User: The target is a DUF4157 domain-containing protein: MIVIVNKYFMRKGFAGITLWPFVILRNKGLKQDPVFLNHERIHYKQQAELLVIPFYIWYFLEFILKYAFYKDPYLTYRNLSFEREAYSHERDLAYCSKRKLWSFTRFLSRKA

The starting antibody Fv, numbered sequentially along each chain, is: VH: QVQLQESGPGLVKPSETLSLTCTVSGFSNSANSYHWVRQAPGKGLEWLGVIFASGLTNYNTPFTSRLTISVDTSKNQFSLKLSSVTAADTAVYYCARRDWDENMHWGQGTLVTVSS VL: EIVLTQSPDFQSVTPKEKVTITCRASQSVEKYLHWYQQKPDQSPKLLIKHATQSLSGIPSRFSGSGSGTDFTLTINSLEAEDAATYYCQQTNKLPLTFGQGTKLEIK

Predicted structure:
């Protein structure tokens, strides 16, 4: 995983993005936040196991389908399987070393 | 437009816990980090620690056993607790916010005196 | 821990003269070095970030240079209002650290 600090790659309002094999951060302070970096590392693993391009296709399609239900961009984002996995485990800094393939699929169903 | 204001007791007895709260007003985003820095009278600036929006903390080495930083995002507040204080902990305490453009926004500071 | 050593610790300066303050880091901080001004009974004020970038509202007489381990703050024509203590700070690695400070006084 190659971490790059570059604010000019980012649209305003975005702190970081995972574009396998890179994680691009807006600033140095974000690189110093282990939970933020771990969140992006989880996305790094998700993108790798889905061979990158299929990850983005799945992410987009899941967003569209769940947006029809939530009707709010932020609620939809927080309920994507990839994001639910990442937020659920971002505080476990050892998670990626023990993560099983396809772990995001446990987060596909809508939470009650 | 970001404003930070420290609050808490100005006098603390030795061996007790120093407790301060920083209230952050104005526009903020979730990527910011929140810091405590102190300055003993006539001395330089000393970084104490940081709390990230996630709630994760990192403390300067001399303070790892005595320092607790916490955040209440619903109240836009973060706080400092320093246990087992001595006269050496007498200082002006500053809270600060590091934004996404690496600007540091400081509070006005509050003097805390440790004395019997 | 990255130690920042400023030079000089103290300087008494005639108005309109050029002032140079240096900051040396014990290991590279890349560009992540910042300069602050602190007047008595005030909080520190950020002057220069990332070694060379002046903040909005900072007089043009303040400039920063350097990278890696050796940094310089320059005040090209000292004004009376510039009497203060100046600190360098690095943000390349935690713990964040400050230099010991340089006090400027007006003769």
């Amino acid at each position: 995983m190659i971490v790059i600090v570059n604010k000019y790659f980012m649209r305003k309002g975005f702190a970081g993005i995972t574009l396998w094999p890179f994680v691009i951060l807006r600033n140095k302070g974000l690189k110093q936040d282990p939970v933020f970096l771990n969140h992006e590392r989880i996305h790094y693993k998700q993108q790798a196991e889905l061979l990158v391009i299929p990850f983005y296709i799945w992410y987009f399609l899941e967003f569209i389908l769940k947006y029809a239900f939530y009707k709010d961009p932020y609620l939809t984002y927080r309920n994507l399987s990839f994001e639910r996995e990442a937020y659920s485990h971002e505080r476990d800094l050892a998670y990626c070393s023990k993560r099983k393939l396809w772990s995001f699929t446990r987060f596909l169903s809508r939470k009650a | 437009q970001v404003q930070l204001q420290e609050s808490g007791p100005g006098l603390v007895k030795p061996s007790e816990t120093l407790s301060l709260t920083c209230t952050v007003s104005g526009f903020s985003n979730s990527a910011n980090s929140y810091h405590w820095v102190r300055q003993a009278p006539g001395k330089g600036l000393e970084w104490l620690g940081v709390i990230f929006a996630s709630g994760l903390t990192n403390y300067n080495t001399p303070f790892t056993s005595r320092l607790t930083i916490s955040v209440d995002t619903s109240k836009n507040q973060f706080s400092l607790k320093l246990s087992s204080v001595t006269a050496a902990d007498t200082a002006v305490y500053y809270c600060a916010r590091r934004d996404w453009d690496e600007n540091m926004h400081w509070g006005q500071g509050t003097l805390v005196t440790v004395s019997s | 821990e990255i130690v920042l050593t400023q030079s000089p610790d103290f300087q008494s300066v005639t108005p309109k003269e050029k002032v140079t303050i240096t900051c040396r880091a014990s290991q590279s901080v890349e560009k992540y070095l910042h300069w602050y001004q602190q007047k008595p009974d005030q909080s520190p004020k950020l002057l220069i970030k990332h070694a060379t970038q002046s903040l909005s509202g900072i007089p043009s007489r303040f400039s920063g240079s350097g990278s890696g381990t050796d940094f310089t703050l320059t005040i090209n024509s000292l004004e009376a209002e510039d009497a203060a203590t100046y600190y360098c700070q690095q943000t390349n690695k935690l713990p964040l650290t400050f230099g010991q400070g340089t006090k400027l006084e007006i003769k």

Model: Every structure and outcome here is a model's prediction rather than an experimental result.

User: Any binding penalty from heavy-chain S54P with light-chain E30D?

Model: Yes, a large predicted penalty, so the starting design remains the template. Heavy-chain Ser54 rests against target Val35 and hydrogen-bonds through its backbone to target Arg91, while light-chain Glu30 only grazes target Lys28. The candidate cannot be placed reliably, so its contacts are unknown. Proline may distort CDR-H2, but the two edits are not separated.

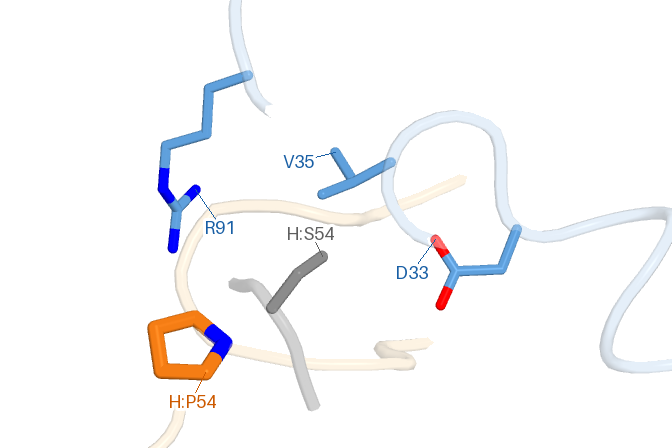
Heavy-chain S54P overlaid on the template's pose near target Asp33, Val35 and Arg91, with the old side chain gray, the new one orange and target residues blue. Only one of the repeated predictions is pictured each time, with dashes for its possible hydrogen bonds; only those that persist from model to model count as bonds in the text.

User: Should I expect heavy-chain L56Y to leave binding intact, or change it?

Model: Expect a change, much for the better. Like leucine, heavy-chain Tyr56 lies against target Pro34 and Val35, and its broad ring plausibly covers this helical patch more fully. Nearby, heavy-chain Ser54 gains a hydrogen bond to target Asp33. This candidate becomes the template.

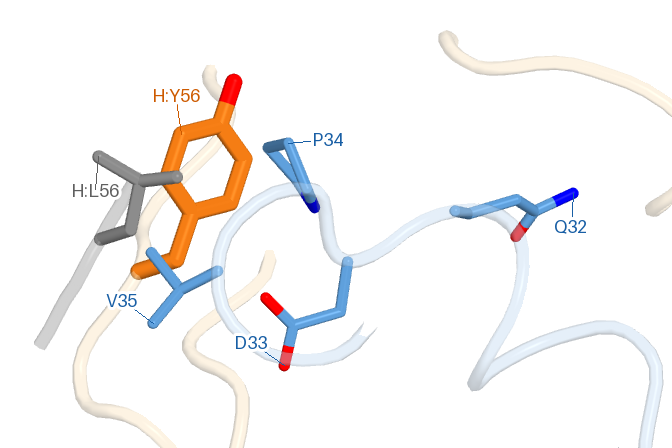
Heavy-chain L56Y beside target Gln32, Asp33, Pro34 and Val35.

User: What does heavy-chain G55L do to binding?

Model: Nothing notable; predicted binding holds steady. Glycine and leucine both only brush target Arg91, so the added hydrophobic bulk seems to find little to cover. The template keeps glycine.

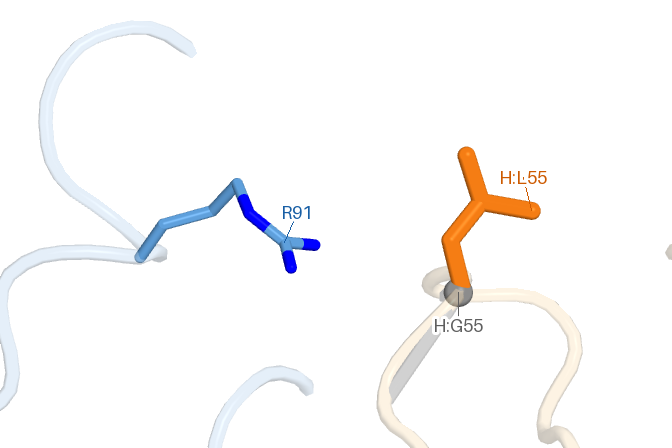
Heavy-chain G55L near target Arg91.

User: What consequence do heavy-chain Y56M and W100G have for binding?

Model: Modelled binding becomes weaker, and the template stands. Heavy-chain Met56 still meets target Pro34 and Val35, though without a ring. In CDR-H3, Gly100 keeps the backbone hydrogen bond to target Asn27 but gives up tryptophan's contacts with target Gly13, Phe14 and Arg26. Either edit could be responsible.

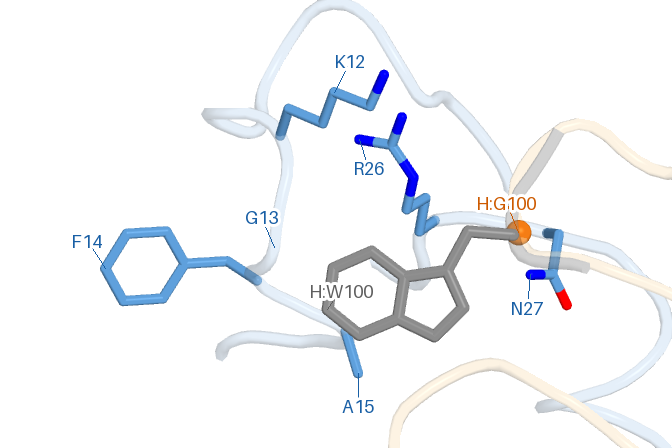
Heavy-chain W100G with target Gly13, Phe14, Arg26 and Asn27.

User: Is this binder improved by light-chain N92V and L94Q?

Model: It appears not; predicted binding worsens. Light-chain Val92 retains the backbone hydrogen bond to target Gln32 but cannot make asparagine's bond to target Lys28. Light-chain Gln94 touches target Gln32 as leucine does and adds a hydrogen bond. Elsewhere, heavy-chain Tyr56 reaches target Asp33, and light-chain Glu30 forms a salt bridge with target Lys28. Losing the polar side chain at light-chain 92 may outweigh these gains, but neither edit is isolated. Both are dropped.

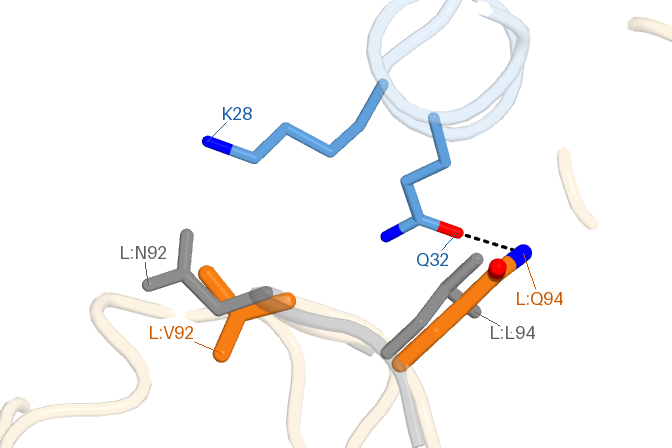
Light-chain N92V and L94Q with target Lys28 and Gln32.

User: Any binding penalty from heavy-chain S30R and S54T?

Model: None; the prediction is a bonus, and both enter the template. Heavy-chain Ser30 has no stable partner, whereas Arg30 reaches from CDR-H1 to lie against target Phe36 and form a salt bridge with target Glu90. Heavy-chain Thr54 preserves serine's hydrogen bonds to target Asp33 and Arg91, and extends its packing from target Val35 to Asp33 and Phe36, probably through the extra methyl group. Either edit or both may supply the gain.

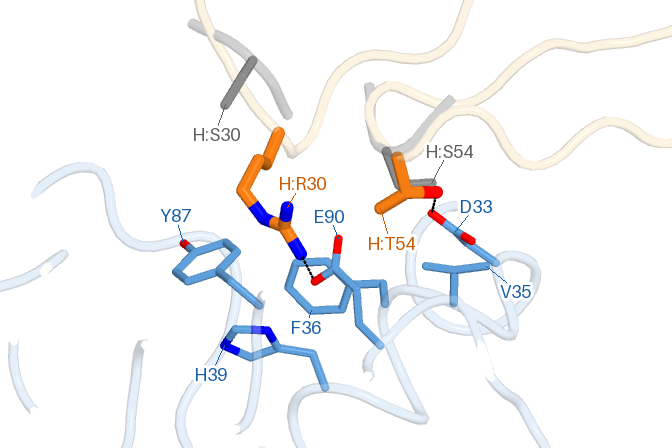
Heavy-chain S30R and S54T with target Asp33, Val35, Phe36 and Glu90.

User: Should I expect heavy-chain E102F to leave binding intact, or change it?

Model: Expect it to stay intact. Heavy-chain Phe102 sits against target Asn27 as glutamate does, but loses the hydrogen bonds to the backbone of target Lys28 and Gly29. Heavy-chain Arg98 also releases target Gln32, while heavy-chain Arg30 picks up target Tyr87. The lost bonds seem either dispensable or offset. The template is unchanged.

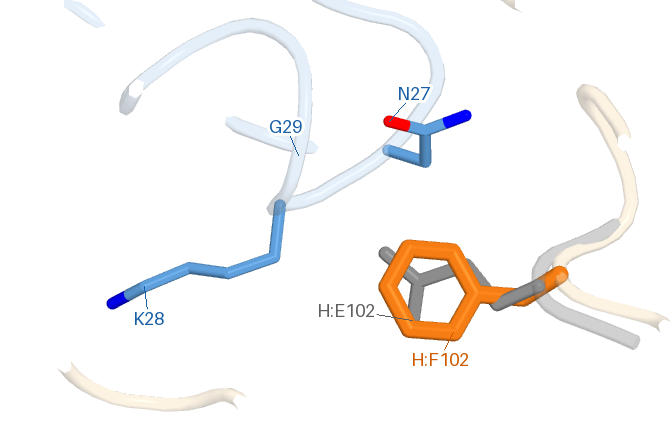
Heavy-chain E102F beside target Asn27, Lys28 and Gly29.

User: What does light-chain K93H do to binding?

Model: Computed binding stays about level. Lysine and histidine each make only glancing contact with target Gln32, suggesting that this CDR-L3 side chain contributes little. Lysine stays.

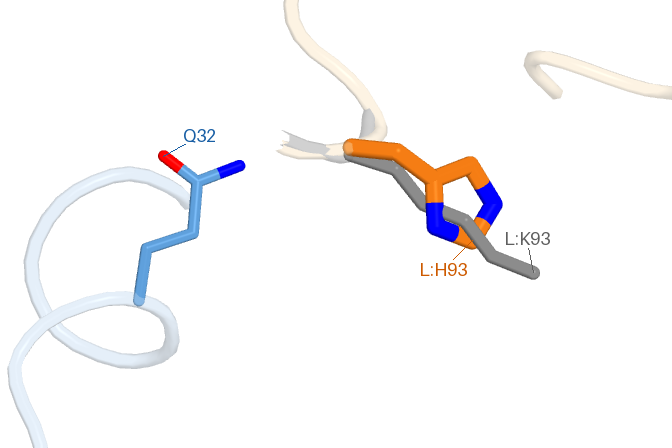
Light-chain K93H near target Gln32.

User: What consequence does heavy-chain T54Q have for binding?

Model: Predicted binding becomes far weaker. Heavy-chain Gln54 keeps only the backbone bond to target Arg91, losing the hydrogen bond to target Asp33 and the fit against Asp33, Val35 and Phe36. Heavy-chain Tyr56 also slips off target Val35. Glutamine is polar, but probably too long to substitute for threonine's hydroxyl close to the backbone. The template keeps threonine.

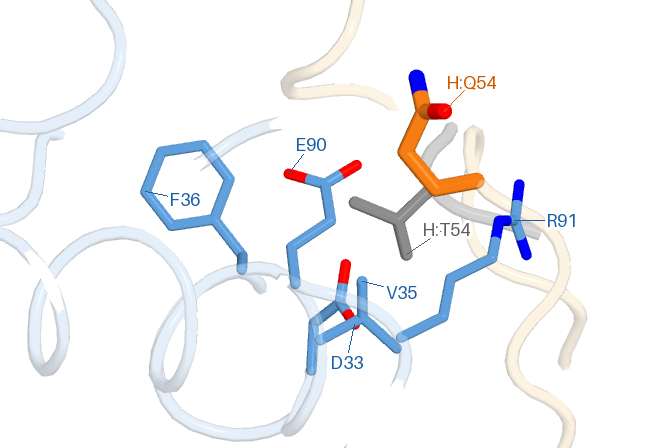
Heavy-chain T54Q with target Asp33, Val35, Phe36 and Arg91.

User: Is this binder improved by heavy-chain T54I?

Model: It appears not; modelled binding worsens sharply. Heavy-chain Ile54 retains contact with target Val35 and the backbone bond to target Arg91, but loses target Asp33 and Phe36. Isoleucine branches like threonine yet is larger and has no hydroxyl, so branching alone seems insufficient beside the target's aspartate. Threonine stays again.

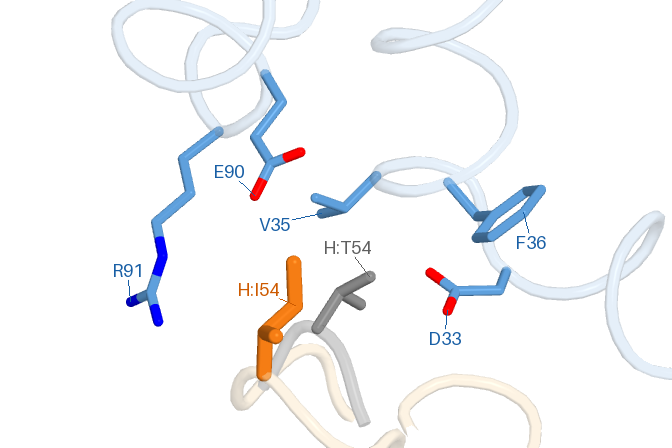
Heavy-chain T54I with target Asp33, Val35, Phe36 and Arg91.

User: Any binding penalty from heavy-chain W100S with light-chain L96N?

Model: None; it's a predicted bonus, and both join the template. Heavy-chain Ser100 trades tryptophan's packing for a hydrogen bond to target Arg26, keeping the backbone bond to target Asn27. Light-chain Asn96 just reaches target Gln32, where leucine has no consistent contact.

Heavy-chain Ala31 now meets target Ala15 and bonds through its backbone to target Asn27, although hydrogen bonds from heavy-chain Arg98 to target Gln32 and heavy-chain Glu102 to target Gly29 disappear. Removing the bulky ring may let CDR-H1 settle closer, but the light-chain edit could also contribute.

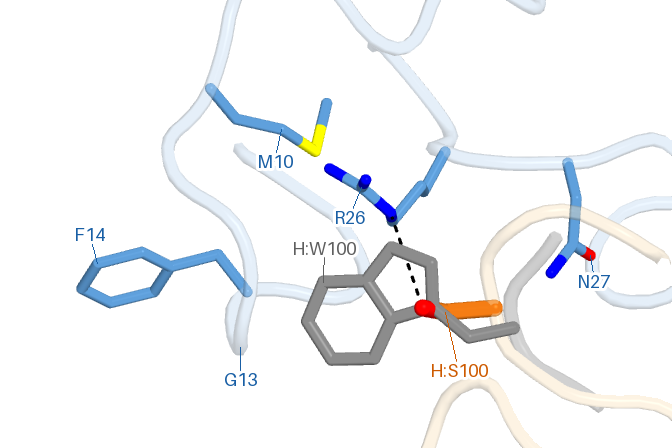
Heavy-chain W100S with target Gly13, Phe14, Arg26 and Asn27.

User: Should I expect heavy-chain D99K and S100N to leave binding intact, or change it?

Model: Expect a change for the worse, so neither is kept. Heavy-chain position 99 only skims target Asn27 with either residue. Heavy-chain Asn100 keeps the backbone bond to that asparagine but touches target Arg26 without serine's hydrogen bond. Heavy-chain Asp101 loses its salt bridges to target Lys12 and Arg26, and heavy-chain Phe52 leaves target Gly29, though light-chain Glu30 pairs with target Lys28. A more positive loop may suit this basic patch poorly, or the larger residue at 100 may shift it.

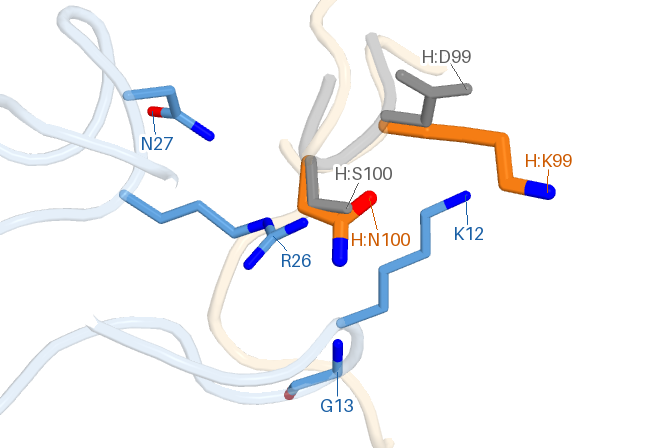
Heavy-chain D99K and S100N with target Lys12, Arg26 and Asn27.

User: What does light-chain T91N do to binding?

Model: Nothing notable in the prediction. Both residues hydrogen-bond to target Gln32 through their backbone, which probably explains why the side chain can change. The template retains threonine.

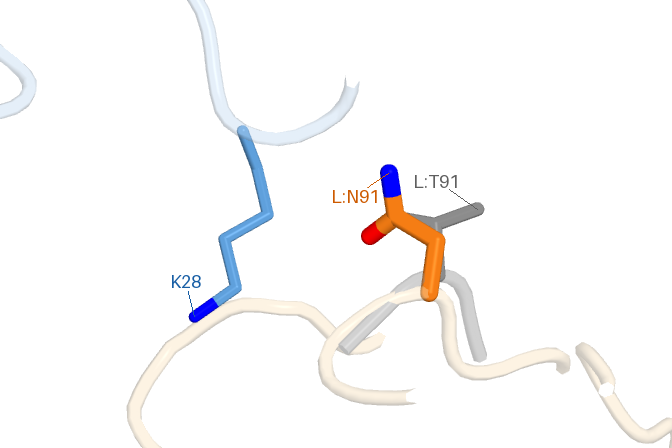
Light-chain T91N near target Lys28.

User: What consequence do heavy-chain T54R and light-chain N92Y have for binding?

Model: Computed binding becomes much weaker, and the template stands. Heavy-chain Arg54 contacts target Val35, Phe36 and His39 and forms a salt bridge with target Glu90, but loses target Asp33. Heavy-chain Arg30 meanwhile loses target Phe36, Tyr87 and Glu90, as though the two arginines compete for one site. Light-chain Tyr92 leans on target Lys28 instead of hydrogen-bonding to it, which may also cost something. Both edited positions keep their backbone bonds.

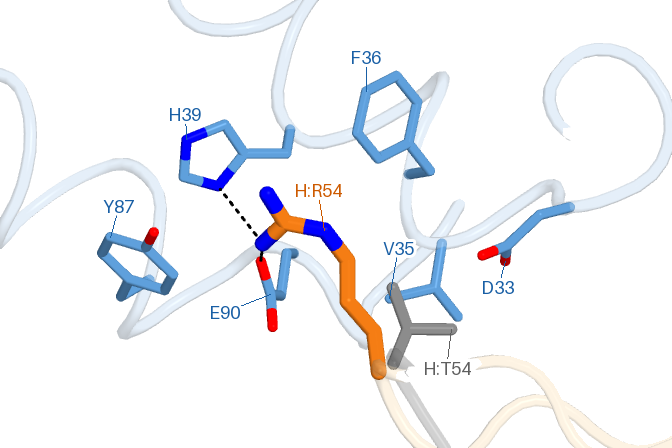
Heavy-chain T54R with target Asp33, Phe36, His39 and Glu90.

User: Is this binder improved by heavy-chain D101Y and light-chain N96L?

Model: It appears not; predicted binding declines. Heavy-chain Tyr101 only grazes target Lys12 and Arg26, where aspartate forms salt bridges, and light-chain Leu96 gives up the faint contact with target Gln32. Heavy-chain Ala31 also loses target Ala15 and Asn27, and heavy-chain Phe52 loses target Gly29. The missing negative charge is a likely cause, although the return to leucine may matter too. Neither edit is kept.

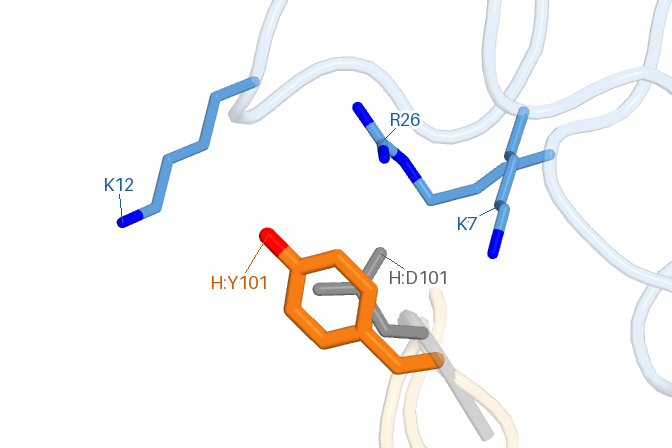
Heavy-chain D101Y with target Lys7, Lys12 and Arg26.

User: Any binding penalty from heavy-chain N29S with light-chain N92D?

Model: None is predicted, and no bonus either. Heavy-chain position 29 has no lasting target contact with either residue. Light-chain Asp92 turns the hydrogen bond to target Lys28 into a salt bridge and keeps the backbone bond to target Gln32. Either polar partner seems adequate for that lysine. The template is unchanged.

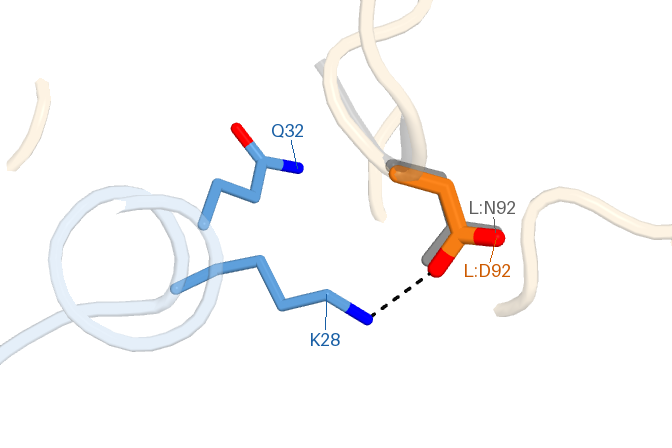
Light-chain N92D with target Lys28 and Gln32.

User: Should I expect heavy-chain G55D to leave binding intact, or change it?

Model: Expect it to remain intact. Despite its complementary charge, heavy-chain Asp55 forms no salt bridge with target Arg91 and, like glycine, hardly reaches it. Glycine stays.

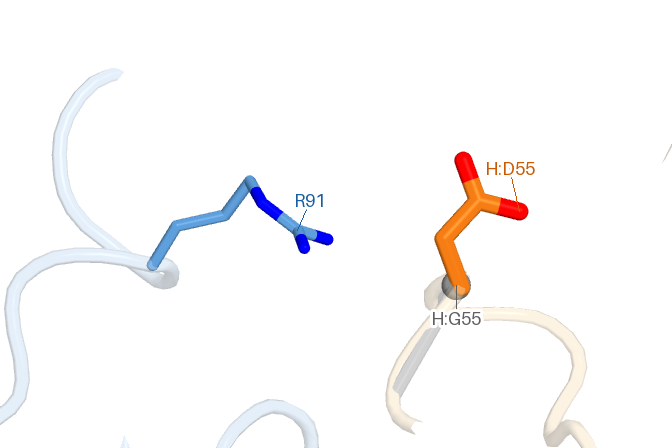
Heavy-chain G55D near target Arg91.

User: What does heavy-chain F52L do to binding?

Model: It weakens predicted binding. Heavy-chain Phe52 spans target Gly29, Gln32 and Asp33, whereas leucine reaches only Asp33. Heavy-chain Tyr56 loses target Asp33 and Val35, heavy-chain Arg30 loses target Tyr87, and light-chain Lys49 comes close to the like-charged target Lys7. The ring may help seat the whole interface, and the template keeps it.

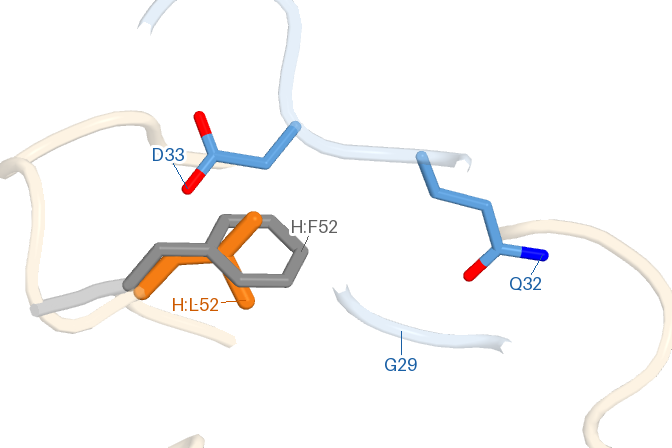
Heavy-chain F52L with target Gly29, Gln32 and Asp33.

User: Which candidate is best overall, and what does this target want from a binder?

Model: The best carries heavy-chain S30R, S54T, L56Y and W100S with light-chain L96N. It is predicted to bind far better than the start, with a confidently modelled interface.

Its sequence is: VH: QVQLQESGPGLVKPSETLSLTCTVSGFSNRANSYHWVRQAPGKGLEWLGVIFATGYTNYNTPFTSRLTISVDTSKNQFSLKLSSVTAADTAVYYCARRDSDENMHWGQGTLVTVSS VL: EIVLTQSPDFQSVTPKEKVTITCRASQSVEKYLHWYQQKPDQSPKLLIKHATQSLSGIPSRFSGSGSGTDFTLTINSLEAEDAATYYCQQTNKLPNTFGQGTKLEIK

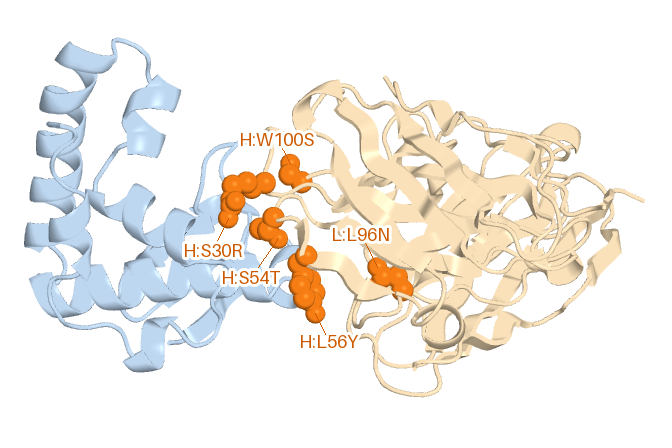
The whole final complex, with the target pale blue, the binder pale orange and side chains that differ from the start as orange spheres.

The predictions favor a close fit between CDR-H2 and the target stretch from Gln32 to Phe36. That means aromatic rings at heavy-chain 52 and 56, and a small hydroxyl-bearing residue at heavy-chain 54 to hydrogen-bond with target Asp33. Single edits support these preferences most directly.

Around that core, paired edits suggest matching the target's charges and polar groups: heavy-chain Arg30 for target Glu90, heavy-chain Asp101 for target Lys12 and Arg26, and asparagine or aspartate at light-chain 92 for target Lys28. Heavy-chain Ser100, bonded to target Arg26, is favored together with light-chain Asn96. Heavy-chain 55 and 102 and light-chain 91 and 93 tolerate the replacements tried, without benefit.

The predictions argue against proline or larger side chains at heavy-chain 54, against giving up either CDR-H2 ring and, less certainly, against removing the acidic residues at heavy-chain 99 and 101. Even a new salt bridge can be a poor trade when it displaces a neighbor's contacts.